# Side-chain swaps in a minibinder against a Lactococcus XRE family regulator

The target was an XRE family transcriptional regulator from Lactococcus, possibly a single domain of it. The site lay mainly on its C-terminal helices, where a hydrophobic surface is bordered by charged residues.

Target sequence: MMLKDRLKISRINANLTQKQMATLLNISQPYYAKWESGERNPKGDNIQKLSEILNVSPDYLQGRDDGLEDIIEVLKEKTLSEEDKQEIIALLNTYLTNK

Starting minibinder, 83 residues: SEVREEIREIVRRFREDIREAIEEGSQELMLLIIVEAAIEVLEHFRRKYGRLTRRERRYLMSILFRELSDAIEEVEEEARRRQ

Co-folded model of the target and the binder:
């Protein structure tokens, strides 16, 4: 999943329009739209502002998250019951929250 | 208990992988280790006792979490002492 996709999903989840995002960032709406299209990437200062506005981590936006999504894909390829997968996912979440 | 000791032995087999994950700062490698250890525990006790109930699986996972946490702490302590 690309930065542009994570940005768009986060904005929609925050119930904000692109225009509202641009206003909060003090930039033009067309310039903001280029970030969501993937034509341009926001820079570090704007990454921090985006994370604060959208209440997500900068690492999530940049695709430097905890790797859990990649591990879930590994689990789908294993020959495991759904009950076993659920227990393993619960264990992974417990590890991640107690770091 | 015998269950805890068997899980500790399973976790011990992953100790070098745990050390590698800590030294590299690789959370992805650590998550893979946890997945593989959990599979090994579930398969080991399913072979030994047959079908596992949901409560039994949860119990095994709670013990595994504790043993993994202890092993991680031991490896982190070793790394600090070498510096």
């Amino acid at each position: 999943m690309m930065l542009k996709d994570r940005l768009k999903i986060s904005r929609i989840n925050a119930n904000l329009t692109q225009k509202q995002m641009a206003t909060l960032l003090n930039i033009s709406q067309p310039y903001y739209a280029k970030w969501e299209s993937g034509e341009r990437n926001p820079k570090g200062d704007n990454i921090q502002k985006l994370s604060e506005i959208l209440n997500v981590s900068p690492d999530y936006l940049q695709g430097r998250d905890d790797g859990l999504e990649d591990i879930i894909e590994v689990l789908k390829e294993k020959t495991l019951s759904e009950e076993d997968k659920q227990e393993i996912i619960a264990l992974l979440n417990t590890y991640l929250t107690n770091k | 208990s015998e269950v805890r000791e068997e899980i500790r032995e399973i976790v011990r087999r992953f100790r070098e992988d745990i050390r590698e994950a800590i030294e590299e700062g690789s959370q992805e490698l650590m998550l893979l280790i946890i997945v593989e250890a959990a599979i090994e525990v579930l398969e080991h006790f399913r072979r030994k006792y047959g079908r596992l109930t949901r409560r039994e699986r949860r119990y095994l996972m709670s013990i595994l979490f504790r043993e993994l946490s202890d092993a991680i702490e031991e490896v982190e302590e070793e790394a600090r002492r070498r510096q």

Binding was never measured; all structures and outcomes here were computed. Each step made one or two swaps in the parent, meaning the best binder up to that point.

## Step 1: leucine 31 to asparagine

Leu31, on binder helix 2, sat against target Ile71, Leu92, Tyr95 and Leu96. With asparagine in its place, predicted affinity fell sharply, and the parent was retained. The variant could not be placed reliably on the target, probably because a small polar amide is a poor substitute for leucine among hydrophobic neighbours.

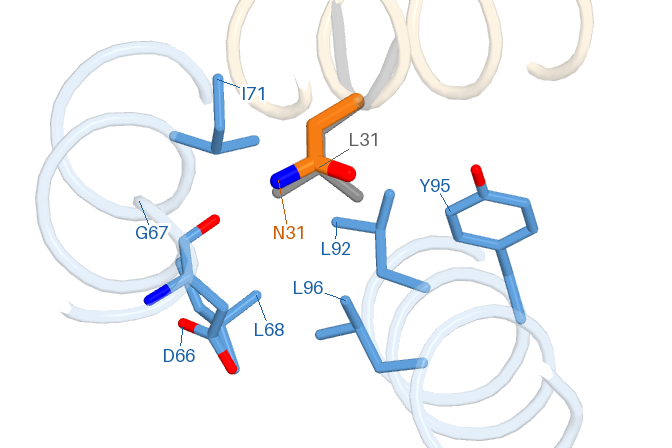
Leucine 31 (gray) to asparagine (orange), overlaid on the parent's pose, with target residues including Ile71, Leu92, Tyr95 and Leu96 in blue. Here and below, any dashes link polar atoms that lie close in one sampled model; the text follows the consensus of the predictions, so the two can differ.

## Step 2: leucine 31 to isoleucine and arginine 54 to phenylalanine

Binder Leu31 occupied that same patch, while Arg54, on helix 3, grazed target Glu87. When both swaps were made, modelled binding went down, and neither was kept. No dependable binding arrangement emerged. Isoleucine's branching may have fitted poorly, or the lost positive charge may have mattered, but the two effects could not be separated.

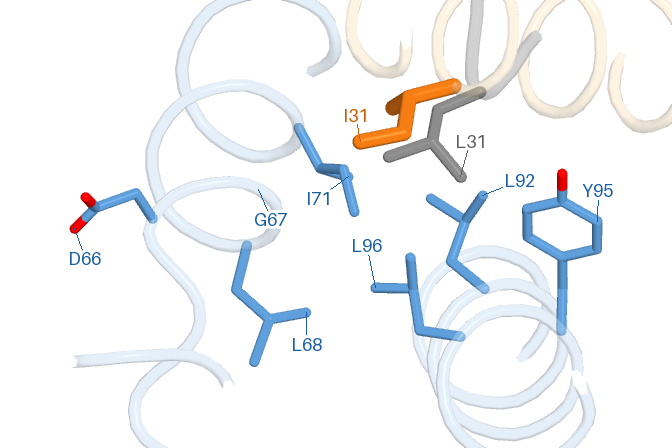
Leucine 31 to isoleucine, with target Ile71, Leu92, Tyr95 and Leu96.

## Step 3: alanine 38 to methionine

Ala38, on binder helix 2, rested on target Ile88. Once methionine was introduced, the design became a much weaker binder in the prediction and was dropped. Its position on the target was uncertain. The helices probably approached too closely here to admit a long side chain.

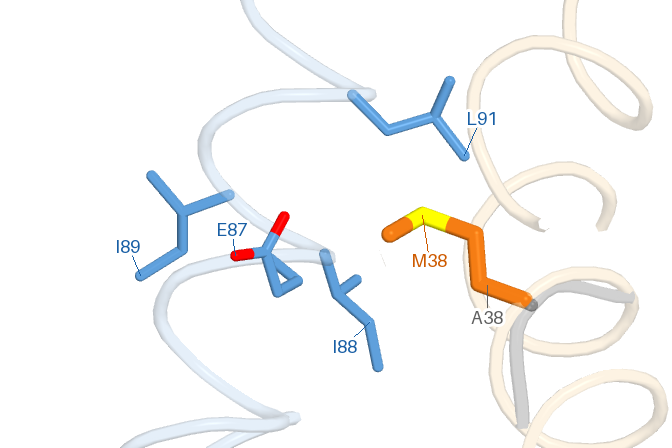
Alanine 38 to methionine, overlaid on the parent's pose, with target Glu87, Ile88, Ile89 and Leu91.

## Step 4: arginine 57 to lysine

Arg57, on binder helix 3, touched target Glu83 and formed a salt bridge with Asp84. Introducing lysine gave tighter predicted binding, and this variant became the parent. Lys57 paired with both acids and lay against target Glu87. Nearby, binder Arg54 reached target Glu83, and binder Arg58 gained a salt bridge to target Glu87. The slimmer lysine may have let the whole basic cluster settle against this acidic patch.

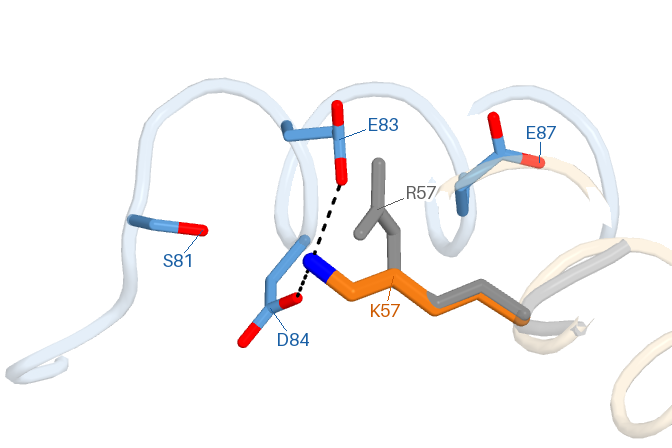
Arginine 57 to lysine, with the earlier binder overlaid on the new pose, beside target Glu83, Asp84 and Glu87.

## Step 5: isoleucine 39 to proline and leucine 64 to isoleucine

Binder Ile39, on helix 2, contacted target Lys78 and Leu80, and binder Leu64, on helix 3, contacted target Leu91. With both swaps, expected affinity stayed about level, so the parent stood. Pro39 touched target Leu80 and Ile88, while Ile64 still met Leu91. Binder Glu28 and Val35 gained contact with target Ile71, and Val35 with target Lys78, but binder Gln27 lost its hydrogen bond to the target's Asp66 backbone. Proline usually strains a helix, yet gains and losses may have balanced here.

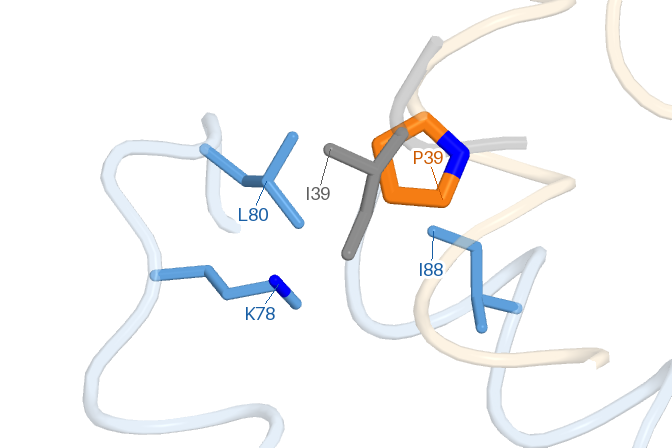
Isoleucine 39 to proline, with target Lys78, Leu80 and Ile88.

## Step 6: phenylalanine 14 to tyrosine and tyrosine 49 to phenylalanine

Neither Phe14, on binder helix 1, nor Tyr49, on helix 2, touched the target consistently. After the swaps, computed binding was essentially unchanged, and they were not adopted. Both new rings also lay outside the interface, where a hydroxyl presumably mattered little.

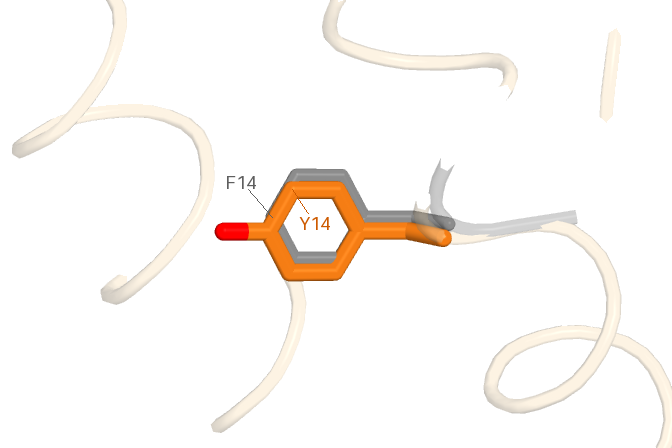
Phenylalanine 14 to tyrosine, with no target residue near enough to draw.

## Step 7: glutamine 27 to asparagine and valine 35 to alanine

On binder helix 2, Gln27 touched target Asp66, Leu96 and Lys99, hydrogen bonding to Lys99 and the Asp66 backbone. Binder Val35 lay against target Leu75 and Leu92. Once both were shortened, the design was predicted to be a tighter binder and became the parent.

Asn27 kept the Lys99 hydrogen bond and still touched Asp66, but lost the backbone bond and the Leu96 contact. Ala35 only brushed target Ile71, Leu75, Ile88 and Leu92, and binder Leu32 parted from target Val74. These sparser contacts did not explain the gain, and neither swap could be credited alone.

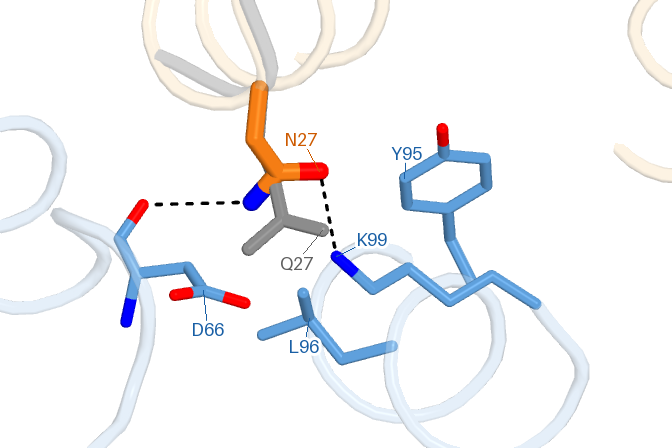
Glutamine 27 to asparagine, with the earlier binder overlaid on the new pose, beside target Asp66, Tyr95, Leu96 and Lys99.

## Step 8: isoleucine 39 to tyrosine

Binder Ile39 leaned on the target's loop residues Lys78 and Leu80. Introducing tyrosine gave looser modelled binding, and the swap was discarded. Tyr39 kept both partners, and binder Ala35 settled onto target Leu92, so the contacts offered no clear cause. Since compact proline had been tolerated in a paired swap, the ring may have been too bulky.

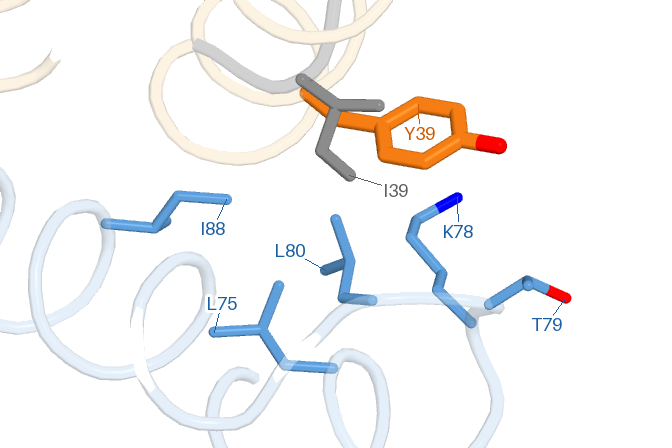
Isoleucine 39 to tyrosine, with target Leu75, Lys78, Leu80 and Ile88.

## Step 9: serine 62 to alanine

Ser62, on binder helix 3, had no stable partner on the target. With alanine there, predicted affinity stayed put, as did the parent. Ala62 was equally uninvolved, suggesting that the hydroxyl was dispensable.

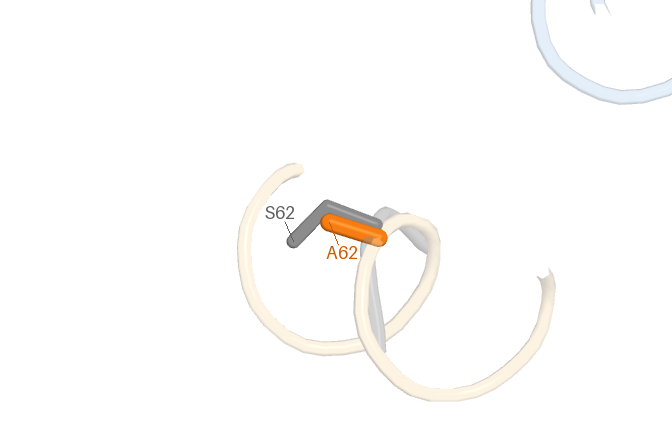
Serine 62 to alanine, with no target residue close enough to show.

## Step 10: glutamate 28 to arginine

Glu28, on binder helix 2, lay against target Asp70, bringing two negative charges together. When arginine replaced it, computed binding went up, and the variant became the parent. Arg28 formed a salt bridge with Asp70, so the gain most likely came from turning repulsion into attraction.

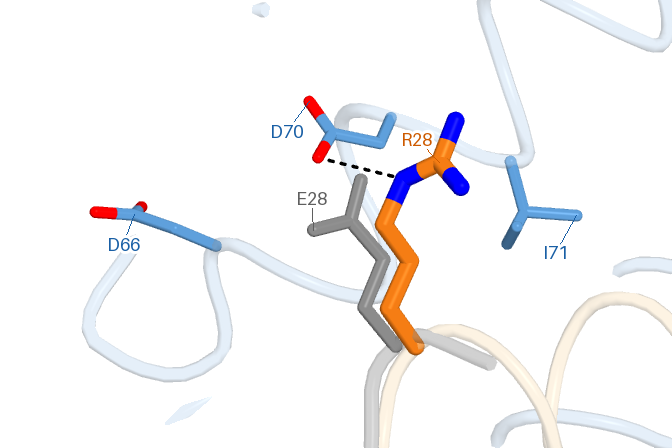
Glutamate 28 to arginine, with target Asp66, Asp70 and Ile71.

## Step 11: isoleucine 33 to threonine

Ile33 belonged to binder helix 2 but made no lasting target contact. With threonine introduced, the design was predicted to be neither a tighter nor a weaker binder, and was set aside. Thr33 also stayed clear of the target, which probably explained the tolerance.

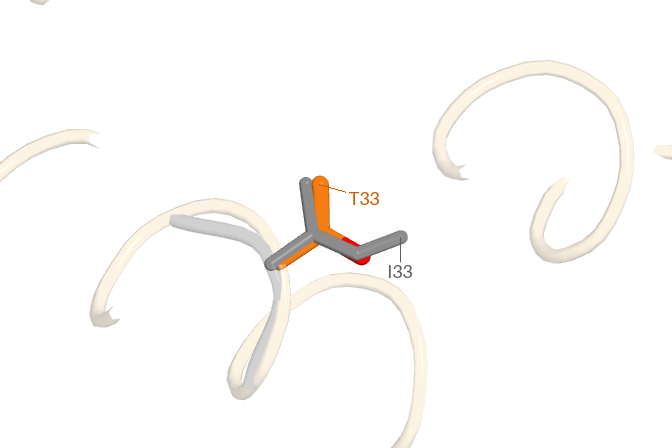
Isoleucine 33 to threonine, with no target residue within drawing range.

## Step 12: valine 3 to threonine

Val3, on binder helix 1, lay outside the interface. Introducing threonine left modelled binding steady, and the parent remained. Thr3 found no target partner, and its similar shape likely disturbed little.

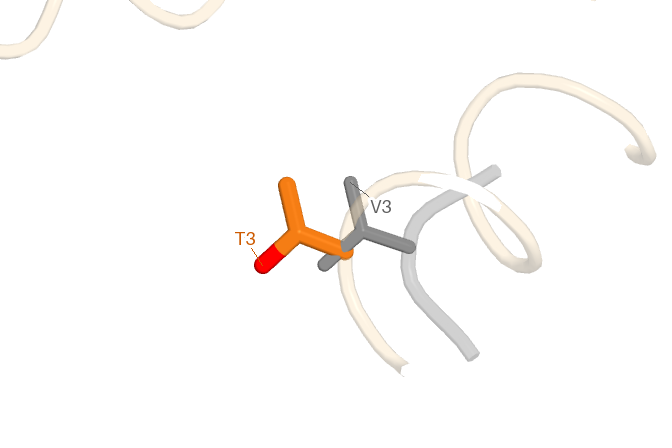
Valine 3 to threonine, with no target residue near enough to appear.

## Step 13: leucine 31 to histidine

In the current parent, Leu31 nestled among target Gly67, Leu68, Ile71, Leu92, Tyr95 and Leu96. With histidine there, expected affinity dropped steeply, and leucine was retained. His31 lost Gly67 and Leu68 but kept the other partners, while binder Leu32 regained target Val74. As with asparagine, burying polar atoms in this hydrophobic pocket was probably costly, even though most contacts survived here.

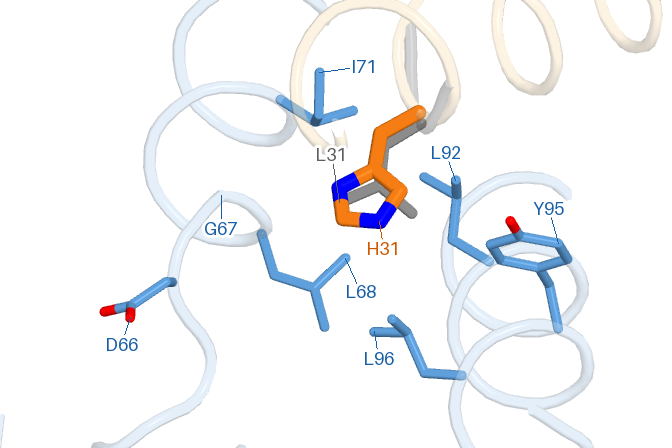
Leucine 31 to histidine, with target Gly67, Leu68, Ile71, Leu92, Tyr95 and Leu96.

## Step 14: serine 69 to glutamine

Ser69, on binder helix 3, made no persistent target contact. After the swap to glutamine, predicted binding held about level, and the parent was kept. Gln69 just reached target Tyr95, apparently too lightly to matter.

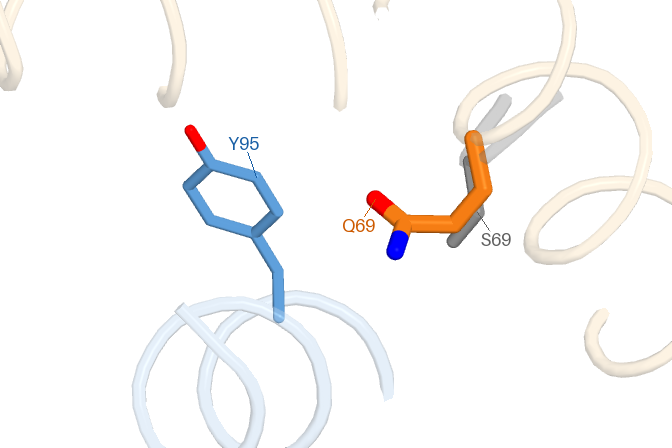
Serine 69 to glutamine, with target Tyr95.

## Step 15: arginine 51 to proline

Arg51 sat in a binder loop without a regular target partner. Once proline was introduced, the binder was computed to be about as tight as before, and the swap was not carried forward. Pro51 also lay off the interface, and the loop presumably accommodated its rigid backbone.

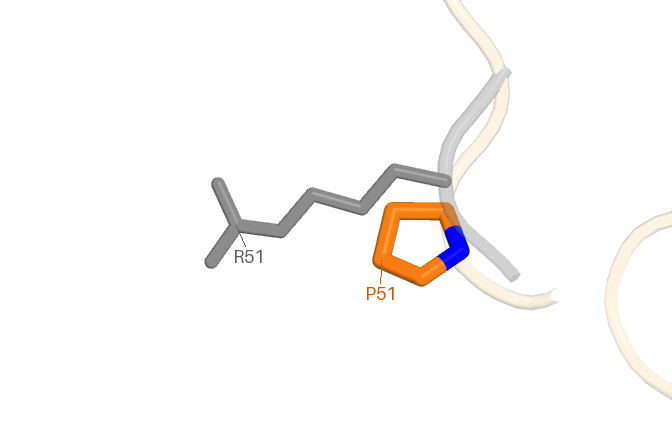
Arginine 51 to proline, with no target residue close enough to draw.

## Step 16: phenylalanine 65 to tyrosine

Phe65, on binder helix 3, lay across target Leu91, Thr94, Tyr95 and Asn98. Introducing tyrosine gave steady predicted binding, leaving the parent in place. Tyr65 kept the first three contacts and hydrogen bonded to Asn98. That bond may merely have replaced similar ones with water.

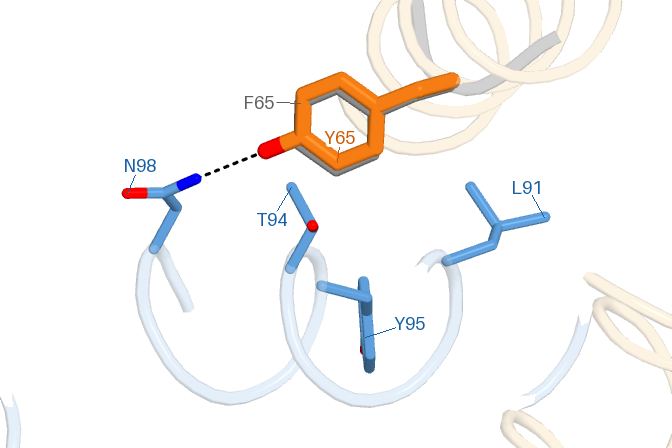
Phenylalanine 65 to tyrosine, with target Leu91, Thr94, Tyr95 and Asn98.

## The final design and what the target favored

The best design came from step 10 and was predicted to bind far better than the start. It carried arginine 57 to lysine, glutamine 27 to asparagine, valine 35 to alanine and glutamate 28 to arginine.

Final sequence: SEVREEIREIVRRFREDIREAIEEGSNRLMLLIIAEAAIEVLEHFRRKYGRLTRREKRYLMSILFRELSDAIEEVEEEARRRQ

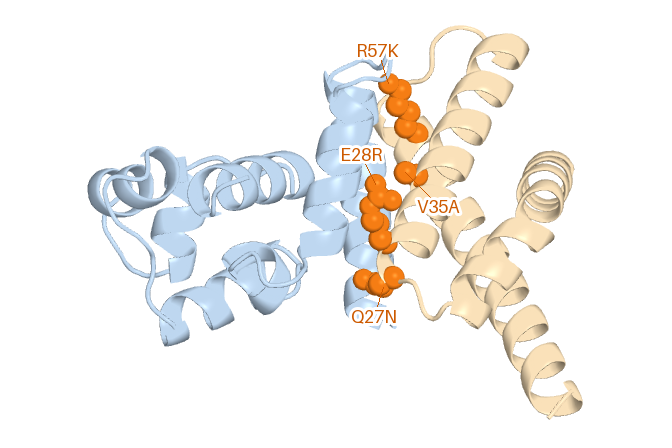
The final complex, with the target pale blue, the binder pale orange and side chains differing from the start as orange spheres.

The predictions favored a hydrophobic face on binder helix 2, with leucine at 31 in the pocket around target Ile71, Leu92, Tyr95 and Leu96, and a small alanine at 38 against target Ile88. Binder Met30, Leu32, Ile34, Ile39 and Leu42 completed this face, supported from helix 3 by Leu64 and either phenylalanine or tyrosine at 65. Binder Asn27 and Ala35 were favored as a pair.

Around this core, the predictions favored positive charges opposite the target's acids: binder Arg28 at target Asp70, and binder Lys57, flanked by Arg46, Arg54 and Arg58, at target Glu83, Asp84 and Glu87. Binder Glu36 complemented target Lys78. Swaps away from the interface changed little. The choices to avoid, by these predictions, were polar side chains at binder position 31, a long one at 38, a bulky ring at 39 and a negative charge at 28.